# Fitting a helical minibinder to an ankyrin repeat protein

The binder covered a largely hydrophobic surface on an ankyrin repeat protein from Aspergillaceae, formed by helices and a connecting loop and dotted with charged side chains. Every structure and binding outcome described here was computed rather than measured.

Target sequence: MMFPSIMRRFRSPRQPPFNDSDDTSPSSSEPAQDTALDIFYPGVFDVFKVRYILRWKITSEGLPMEIVDMIMEAAEYWPSIEARMDTRTIIRQDHDRELLRTAPLCYDEVTLGSASPGVLPHQTVHPCRKIVFRILSHDQGWGGGPRGESPYDGSYTWFDVEVIHATPQKGSDQTNSQASTQSTGQGERQEPIGPQHSHFLPGPGRVQMNKTAVSQTQEYTITWHYLDKIQAESTDAEEIERSQGRGRATLDGSVVRTLGVGDSIAVWGRARFPGWSNHVEFISVRVFWAM

Starting binder, 90 residues: RRRRRRFRRARKRIRKIVRKILKMLKKYRNRRRRRRRRRGSSSRDREIDRKIDRLIDALERYLDDNDNPELLEEILKLLASLAVLMLRSR

A model of the two together, with the target as the first chain:
């Protein structure tokens, strides 16, 4: 699984450096980025045109559609939609906040307010391939007793996802839209109240937790990919959780594979424990799907 | 999942397609060389021609080492990149 390599950041008006390179996601990525720091995101029309060229213009007999599909998948040449929140927001203890929400998957944003919103081309009813989060955030910058080896030990500020179904069906969705409800420990309400109480701790379903007691804004780029296969119980998941602050239950691609046409992603900011606050300067979510 | 017979059949199919692509790219390169003599070339045309050359080289290397999945992935990405360049060439 690969992290996206380039994201535009707040920068001094001085000079847009080409990015800080969070190319920590060395997918089989191509040799170079042509426009340097700008990532081109193809639209639906670009994808149709590229598929047409691959289908008919590379060989005189045409390539079979399954080969075209393999090429598009390898290049990850997918349409996408982005939601952004760039208003500085402070989330105080226990005042959880929905920071942003994506448009329903495969719906044309322009027509969403109409009686009959347009639907964009999509391969299947579960067409999602990749979800990329970018978060610029930090906590209050102090606290959190002795830390272990992880810069995330003792953090009480984090981000969760909630999947929202566009057309909830009666009786079947009462539990499904709460992927983020695991942000706190499950159900042990009789535990003694203290810093390790499950109410204060981020759950395994979290997108990202802030580095503990760091006042400098941190940039987190998180990619969920439909080919992710890391199981929550594995030692790889434990290491990723410790070194990156990501939730161990988010590493197996299941959210991406089950996101359906019409579903939305809401990102929640959370803060727990007295004195802690989550400072969010920017967040974006980009959702990619196969056509 | 990992059936050795299934791998061998898939490899044969992929290898056949790679040969077809290679043959057609070489013909396309020749047509582009003739056209350049008549029209000259832009920087986009030179980039396309470089991509074609890289792709031919990768396809030939793949035929020499056809159990290399990383090389196959490179070929697939190069094909996508070429298609994008051809889209923007007018």
């Amino acid at each position: 699984m690969m992290f996206p390599s380039i994201m535009r950041r707040f920068r001094s008006p001085r000079q847009p450096p080409f990015n800080d390179s969070d190319d920590t996601s060395p997918s089989s990525s191509e040799p170079a980025q042509d426009t340097a720091l700008d990532i081109f995101y193809p639209g639906v029309f670009d994808v149709f045109k590229v598929r047409y060229i691959l289908r008919w213009k590379i060989t005189s007999e045409g390539l079979p559609m399954e080969i075209v599909d393999m090429i598009m998948e390898a290049a990850e040449y997918w349409p996408s939609i982005e939601a952004r929140m760039d208003t500085r927001t402070i989330i105080r203890q226990d005042h959880d906040r929905e920071l942003l929400r994506t448009a329903p998957l495969c719906y044309d944003e322009v027509t969403l307010g109409s009686a009959s919103p347009g639907v964009l081309p999509h391969q299947t009813v579960h067409p999602c391939r990749k979800i990329v989060f970018r978060i610029l955030s930090h906590d209050q910058g102090w606290g959190g007793g002795p830390r272990g080896e992880s810069p995330y030990d003792g953090s009480y500020t984090w981000f969760d996802v909630e999947v929202i179904h566009a057309t909830p069906q009666k009786g079947s969705d009462q539990t499904n839209s709460q992927a983020s409800t695991q942000s706190t420990g499950q159900g042990e309400r009789q535990e003694p109240i203290g810093p390790q109480h499950s109410h204060f701790l981020p759950g395994p379903g979290r997108v990202q937790m802030n580095k503990t007691a760091v006042s400098q804004t941190q940039e987190y780029t998180i990619t969920w990919h439909y080919l992710d296969k890391i199981q929550a119980e594995s030692t790889d998941a434990e290491e990723i959780e410790r070194s990156q602050g990501r939730g161990r239950a988010t590493l197996d691609g299941s959210v991406v594979r089950t996101l359906g046409v019409g579903d939305s992603i809401a990102v929640w900011g959370r803060a727990r424990f007295p004195g802690w606050s989550n400072h969010v300067e920017f967040i974006s979510v980009r959702v990619f799907w196969a056509m | 999942r990992r059936r050795r017979r299934r791998f061998r059949r898939a490899r044969k199919r992929i290898r056949k397609i790679v040969r077809k692509i290679l043959k057609m790219l070489k013909k396309y390169r020749n047509r582009r060389r003739r056209r350049r003599r008549r029209r000259g070339s832009s920087s986009r045309d030179r980039e396309i021609d470089r991509k074609i050359d890289r792709l031919i080289d990768a396809l030939e290397r793949y035929l020499d080492d056809n159990d290399n999945p990383e090389l196959l992935e490179e070929i697939l990405k190069l094909l996508a990149s070429l298609a994008v360049l051809m889209l923007r060439s007018r």

Initially, binder helix 1 lay along the target's loop from T59 to L63 and reached E66 and I67. Helix 3 covered target K49, I53, L54, M70, I71, A74 and Y77. Each step introduced mutations into the best binder so far, called the parent.

## Step 1: Positions 82 and 87

The mutations were L to A at position 82 and L to Y at position 87. Binder L82 had grazed target I58, while binder L87 rested against target K49 and I53. Together they were a predicted setback for binding. No reliable pose emerged, and neither mutation could be blamed individually.

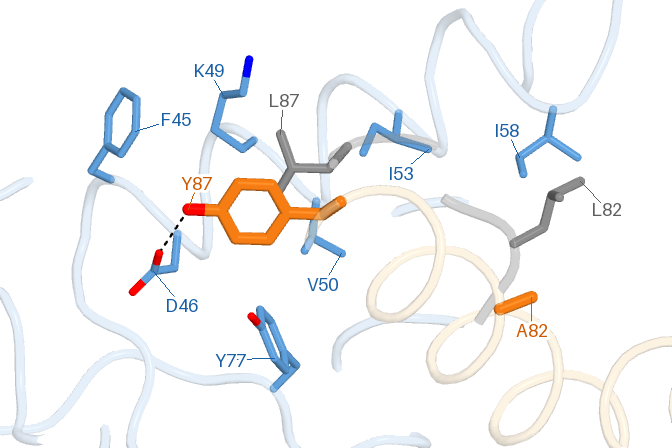
L to Y at position 87 and L to A at position 82, with old side chains gray, new ones orange and target residues, including K49, I53 and I58, blue. Dashes in these pictures mark polar contacts in a single prediction; a bond that most other predictions lack is treated as absent in the text.

## Step 2: Positions 77 and 86

K to S at position 77 accompanied M to I at position 86. The lysine had brushed target A74, and the methionine had lain against target I53. The modelled interface weakened greatly, leaving the binder's placement uncertain. Isoleucine branches near the backbone and may have lacked methionine's reach, although its effect was not isolated.

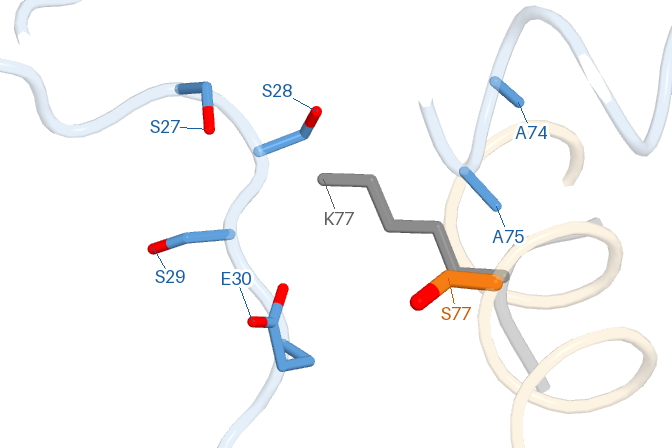
K to S at position 77, overlaid on the parent's pose near target A74 and A75.

## Step 3: Positions 54 and 77

R to V at position 54, which had no stable target contact, was paired with K to S at position 77, beside target A74. Predicted affinity sank below the parent's, with no dependable pose. Both variants containing the serine had lost ground, perhaps because it favors helices less than lysine, but neither tested it alone.

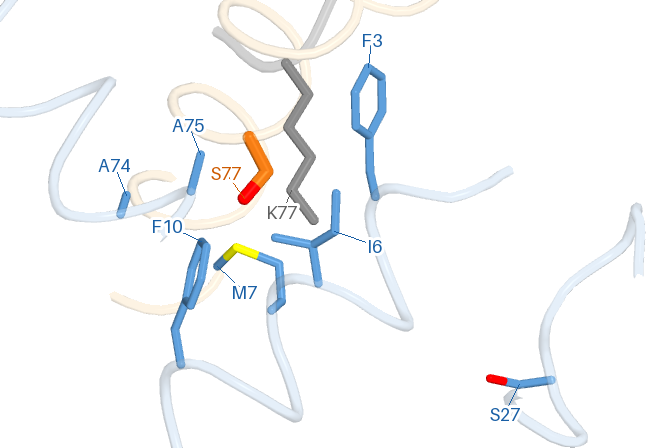
K to S at position 77, with target F3, I6, A74 and A75.

## Step 4: Position 24

M to G at position 24 removed a side chain that had pressed against target T59 and S60. The result was a large improvement in predicted binding, and this variant became the parent. Glycine made only glancing contact with target I58. Methionine may have fitted awkwardly against this loop, a reminder that a contact need not be favorable.

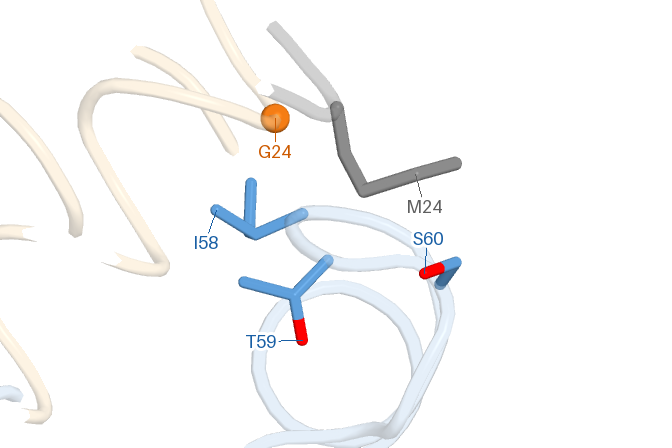
M to G at position 24, beside target I58, T59 and S60.

## Step 5: Positions 73 and 79

E to D at position 73 and L to K at position 79 replaced residues touching target F3 and I71, respectively. The computed interface became much weaker, and no trustworthy pose remained. Burying a charged lysine against hydrophobic target I71 was a plausible cost, though the shorter aspartate could also have contributed.

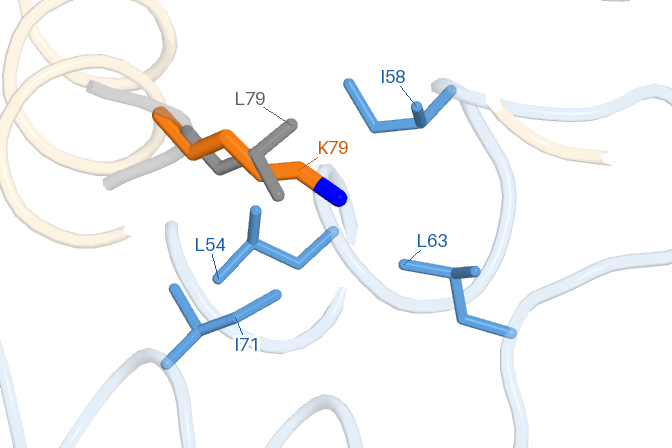
L to K at position 79, overlaid on the parent's pose near target L54, I58, L63 and I71.

## Step 6: Positions 20 and 83

Next came K to F at position 20 and A to Y at position 83. The lysine had formed a salt bridge with target E61, and the alanine had nestled against target I53 and L54. Expected affinity fell far below the parent's, and the binder could not be placed reliably. Crowding by tyrosine, loss of the charge pair, or both could have been responsible.

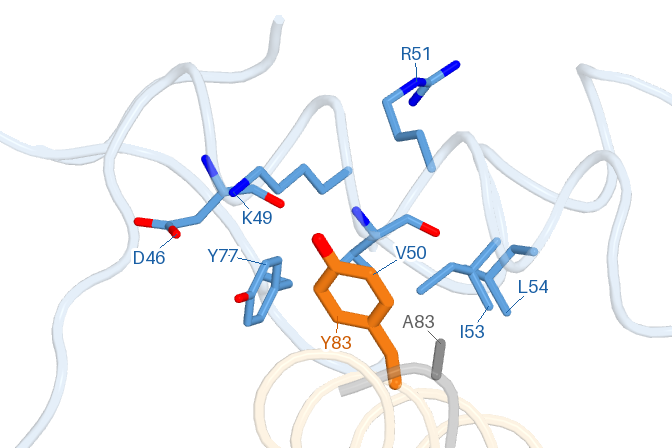
A to Y at position 83, overlaid on the parent's pose near target V50, I53, L54 and Y77.

## Step 7: Position 80

A to R at position 80 changed a residue in light contact with target L54, I71 and A75. This single mutation was a severe setback for predicted binding and gave no convincing pose. Alanine's faint contacts probably marked a confined, nonpolar space unsuited to a long, charged side chain.

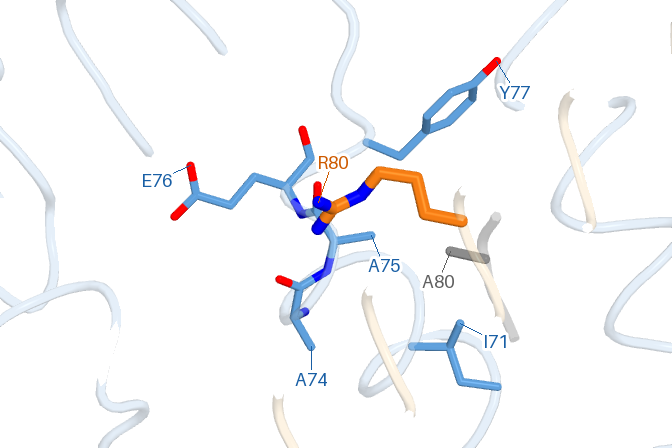
A to R at position 80, overlaid on the parent's pose near target I71, A75 and Y77.

## Step 8: Positions 76 and 87

L to V at position 76 was combined with L to I at position 87. The first leucine had contacted target F3, M70, I71 and A74, and the second target K49 and I53. The modelled interface weakened sharply, with no settled pose. Both replacements preserved hydrophobicity, suggesting that shape or helix preference mattered at one or both sites.

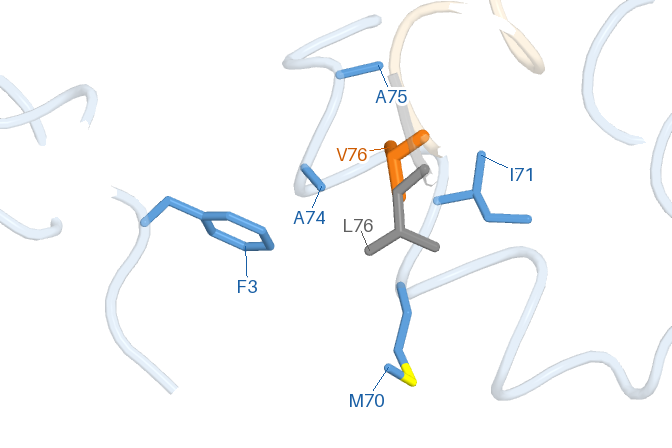
L to V at position 76, among target F3, M70, I71 and A74.

## Step 9: Positions 13 and 90

The mutations were R to W at position 13, previously salt-bridged to target E66, and R to Q at position 90, which had no lasting contact. Predicted affinity rose above the parent's, and both were carried forward. Tryptophan lay against target P64 and I67, while glutamine skimmed target I53. Covering nonpolar surface may have outweighed the lost salt bridge, although the credit could not be divided between the mutations.

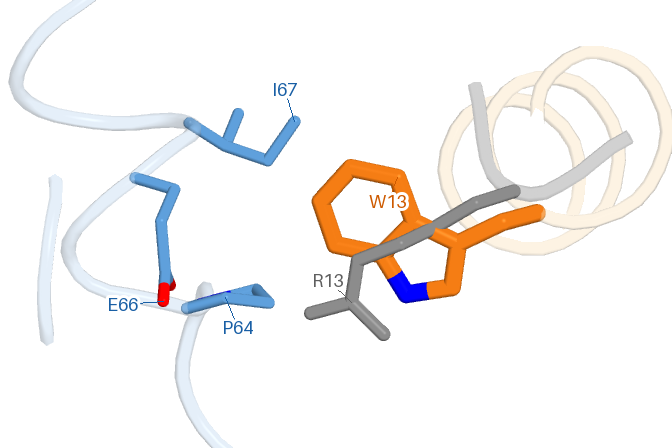
R to W at position 13, beside target P64, E66 and I67.

## Step 10: Positions 28 and 87

Y to M at position 28 joined L to Y at position 87. Binder Y28 had lacked a consistent partner, whereas the leucine had touched target K49 and I53. In this binder, the pair improved predicted binding and supplied the new parent.

The pose shifted, and binder M28 met target I58. Binder Y87 hydrogen-bonded to target D46 and packed against it, K49 and V50, as suited an aromatic ring with a polar tip. Binder V84 gained contact with target V50, while binder E73 lost its packing against target F3. The same tyrosine had been part of a setback in step 1, so the accompanying mutation or the changed parent probably mattered.

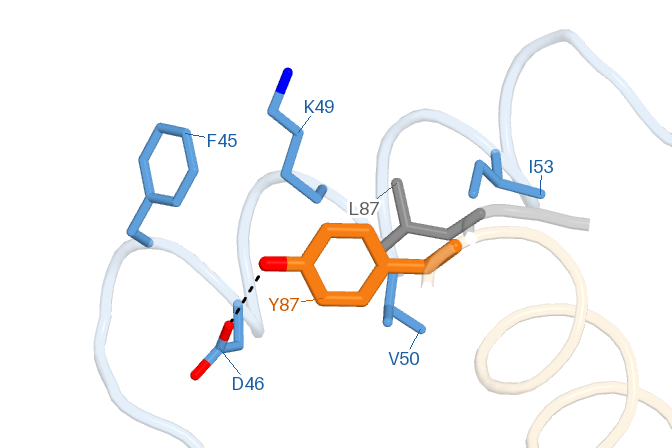
L to Y at position 87, with target D46, K49, V50 and I53.

## Step 11: Positions 7 and 87

F to W at position 7, outside the interface, accompanied Y to F at position 87, which removed the hydroxyl from the ring beside target D46, K49 and V50. Modelled binding held about level, and the parent was kept. The tryptophan found no stable partner, while phenylalanine met target F45, D46 and K49 in a shifted pose. The hydrogen bond to target D46 therefore appeared dispensable.

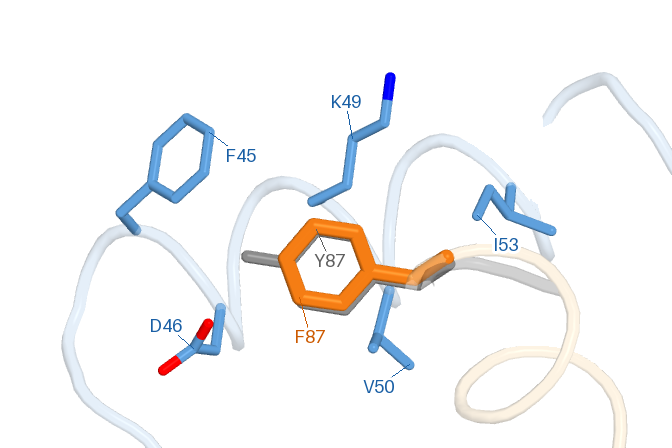
Y to F at position 87, with target F45, D46 and K49.

## Step 12: Positions 47 and 73

E to L at position 47 and E to N at position 73 replaced two glutamates, the first without a regular contact and the second just reaching target I6. Expected affinity stayed near the parent's, so neither was retained. Leucine met target T24 and asparagine brushed target A74, contacts that apparently offered little net benefit.

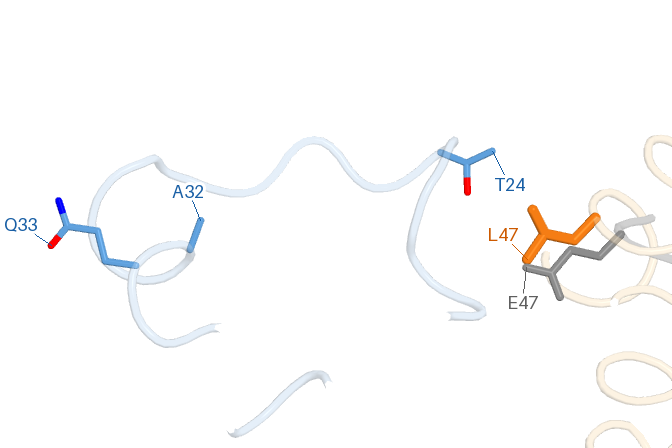
E to L at position 47, near target T24, A32 and Q33.

## Step 13: Position 30

N to R at position 30 altered a helix 1 residue with no persistent target contact. The mutation was essentially neutral for predicted binding and was set aside. Although the pose moved, arginine also remained unengaged, probably explaining the tolerance.

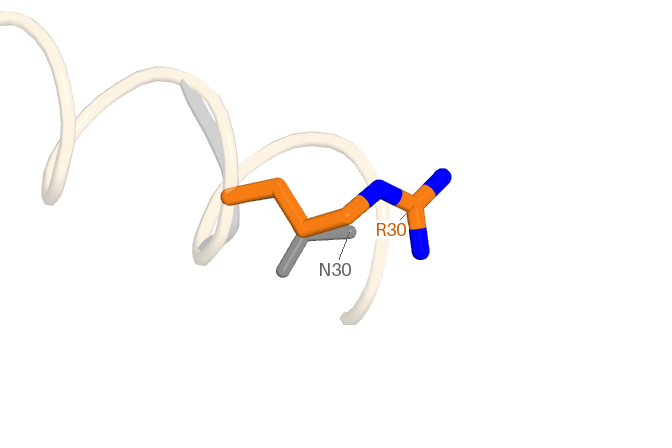
N to R at position 30, with the parent overlaid on the new pose and no target residue near enough to draw.

## Step 14: Positions 6 and 81

R to F at position 6 and S to K at position 81 changed residues that had not consistently touched the target. The computed interface remained about as strong, and the parent stood. Neither replacement engaged the target, suggesting that position 81, unlike neighboring position 80, faced away from it.

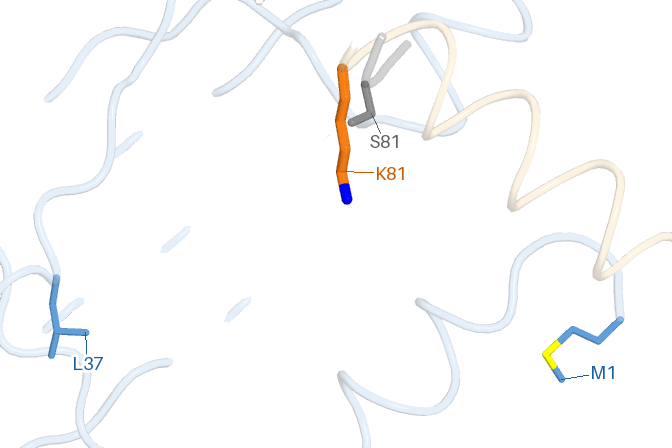
S to K at position 81, with target M1 and L37.

## Step 15: Positions 17 and 85

I to V at position 17 shortened a side chain against target P64 and I67, while L to F at position 85 enlarged one without a stable partner. Predicted affinity roughly matched that of the parent, which was retained. In a shifted pose, valine kept only target I67, and phenylalanine reached target D22. The changes may have been minor or may have offset each other.

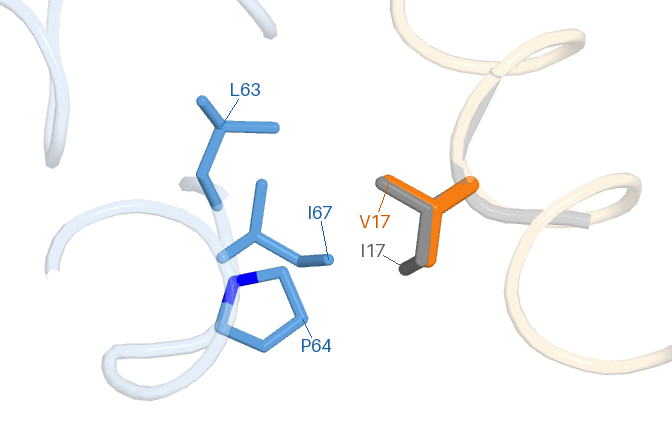
I to V at position 17, with the parent overlaid on the new pose near target L63, P64 and I67.

## Step 16: Positions 13 and 24

W to F at position 13 came with G to K at position 24. Tryptophan had rested on target I67, and glycine had grazed target I58. The pair made little difference to predicted binding and was not adopted.

Phenylalanine covered target P64 and I67, and lysine lay against target I58 and T59. As the pose shifted, binder K20 gained packing against target E61 and binder I21 against target I58 and T59, while binder L25 and M28 lost target I58. This rearrangement apparently accommodated a long side chain at position 24, so small size alone could not explain step 4.

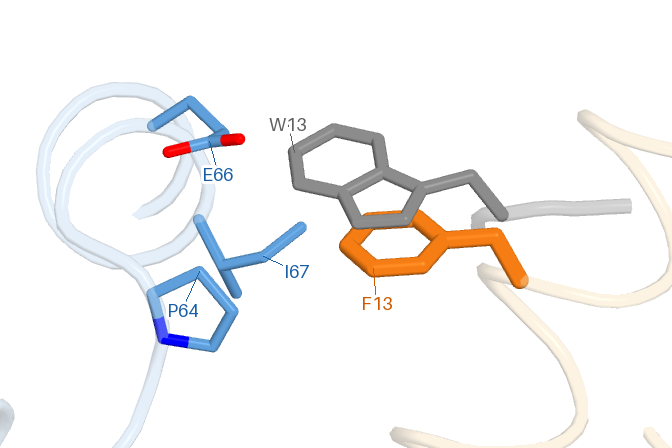
W to F at position 13, beside target P64, E66 and I67.

## The resulting design

The best design came from step 10 and was predicted to bind far better than the start. It carried R to W at position 13, M to G at position 24, Y to M at position 28, L to Y at position 87 and R to Q at position 90.

Final sequence: RRRRRRFRRARKWIRKIVRKILKGLKKMRNRRRRRRRRRGSSSRDREIDRKIDRLIDALERYLDDNDNPELLEEILKLLASLAVLMYRSQ

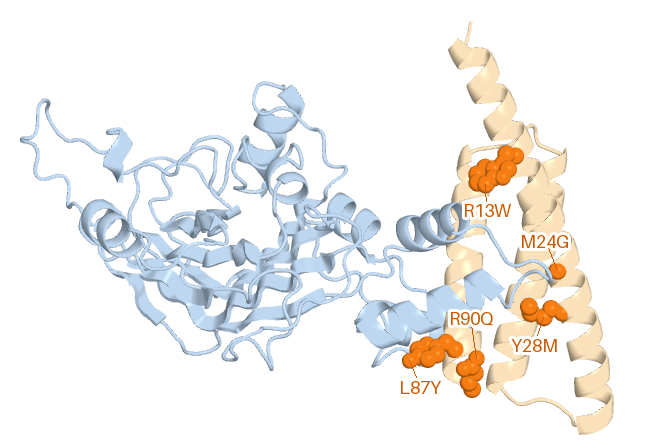
The final complex, with the target pale blue, the binder pale orange and side chains that differ from the start as orange spheres.

## What the target wanted from a binder

The predictions favored a mainly hydrophobic face built from two helices. On binder helix 3, L76 and L79 covered the patch around target I71, while binder A83, V84 and M86 covered target V50, I53, L54 and Y77. The best designs kept leucines at positions 76 and 79, alanines at 80 and 83, and an aromatic ring, tyrosine or phenylalanine, at 87.

On helix 1, the predictions favored an aromatic residue at position 13 and aliphatic residues at 17 and 21, facing target L63, P64 and I67, with binder L25 and M28 against target I58. Glycine in place of methionine at position 24 gave the only gain traceable to one mutation.

The clearest thing to avoid was arginine at position 80. Paired mutations also cautioned against charge at 79, bulk at 83, serine at 77, and branching near the backbone at 76, 86 or 87. Changes outside the main binding face brought no clear predicted benefit, even when they added contacts.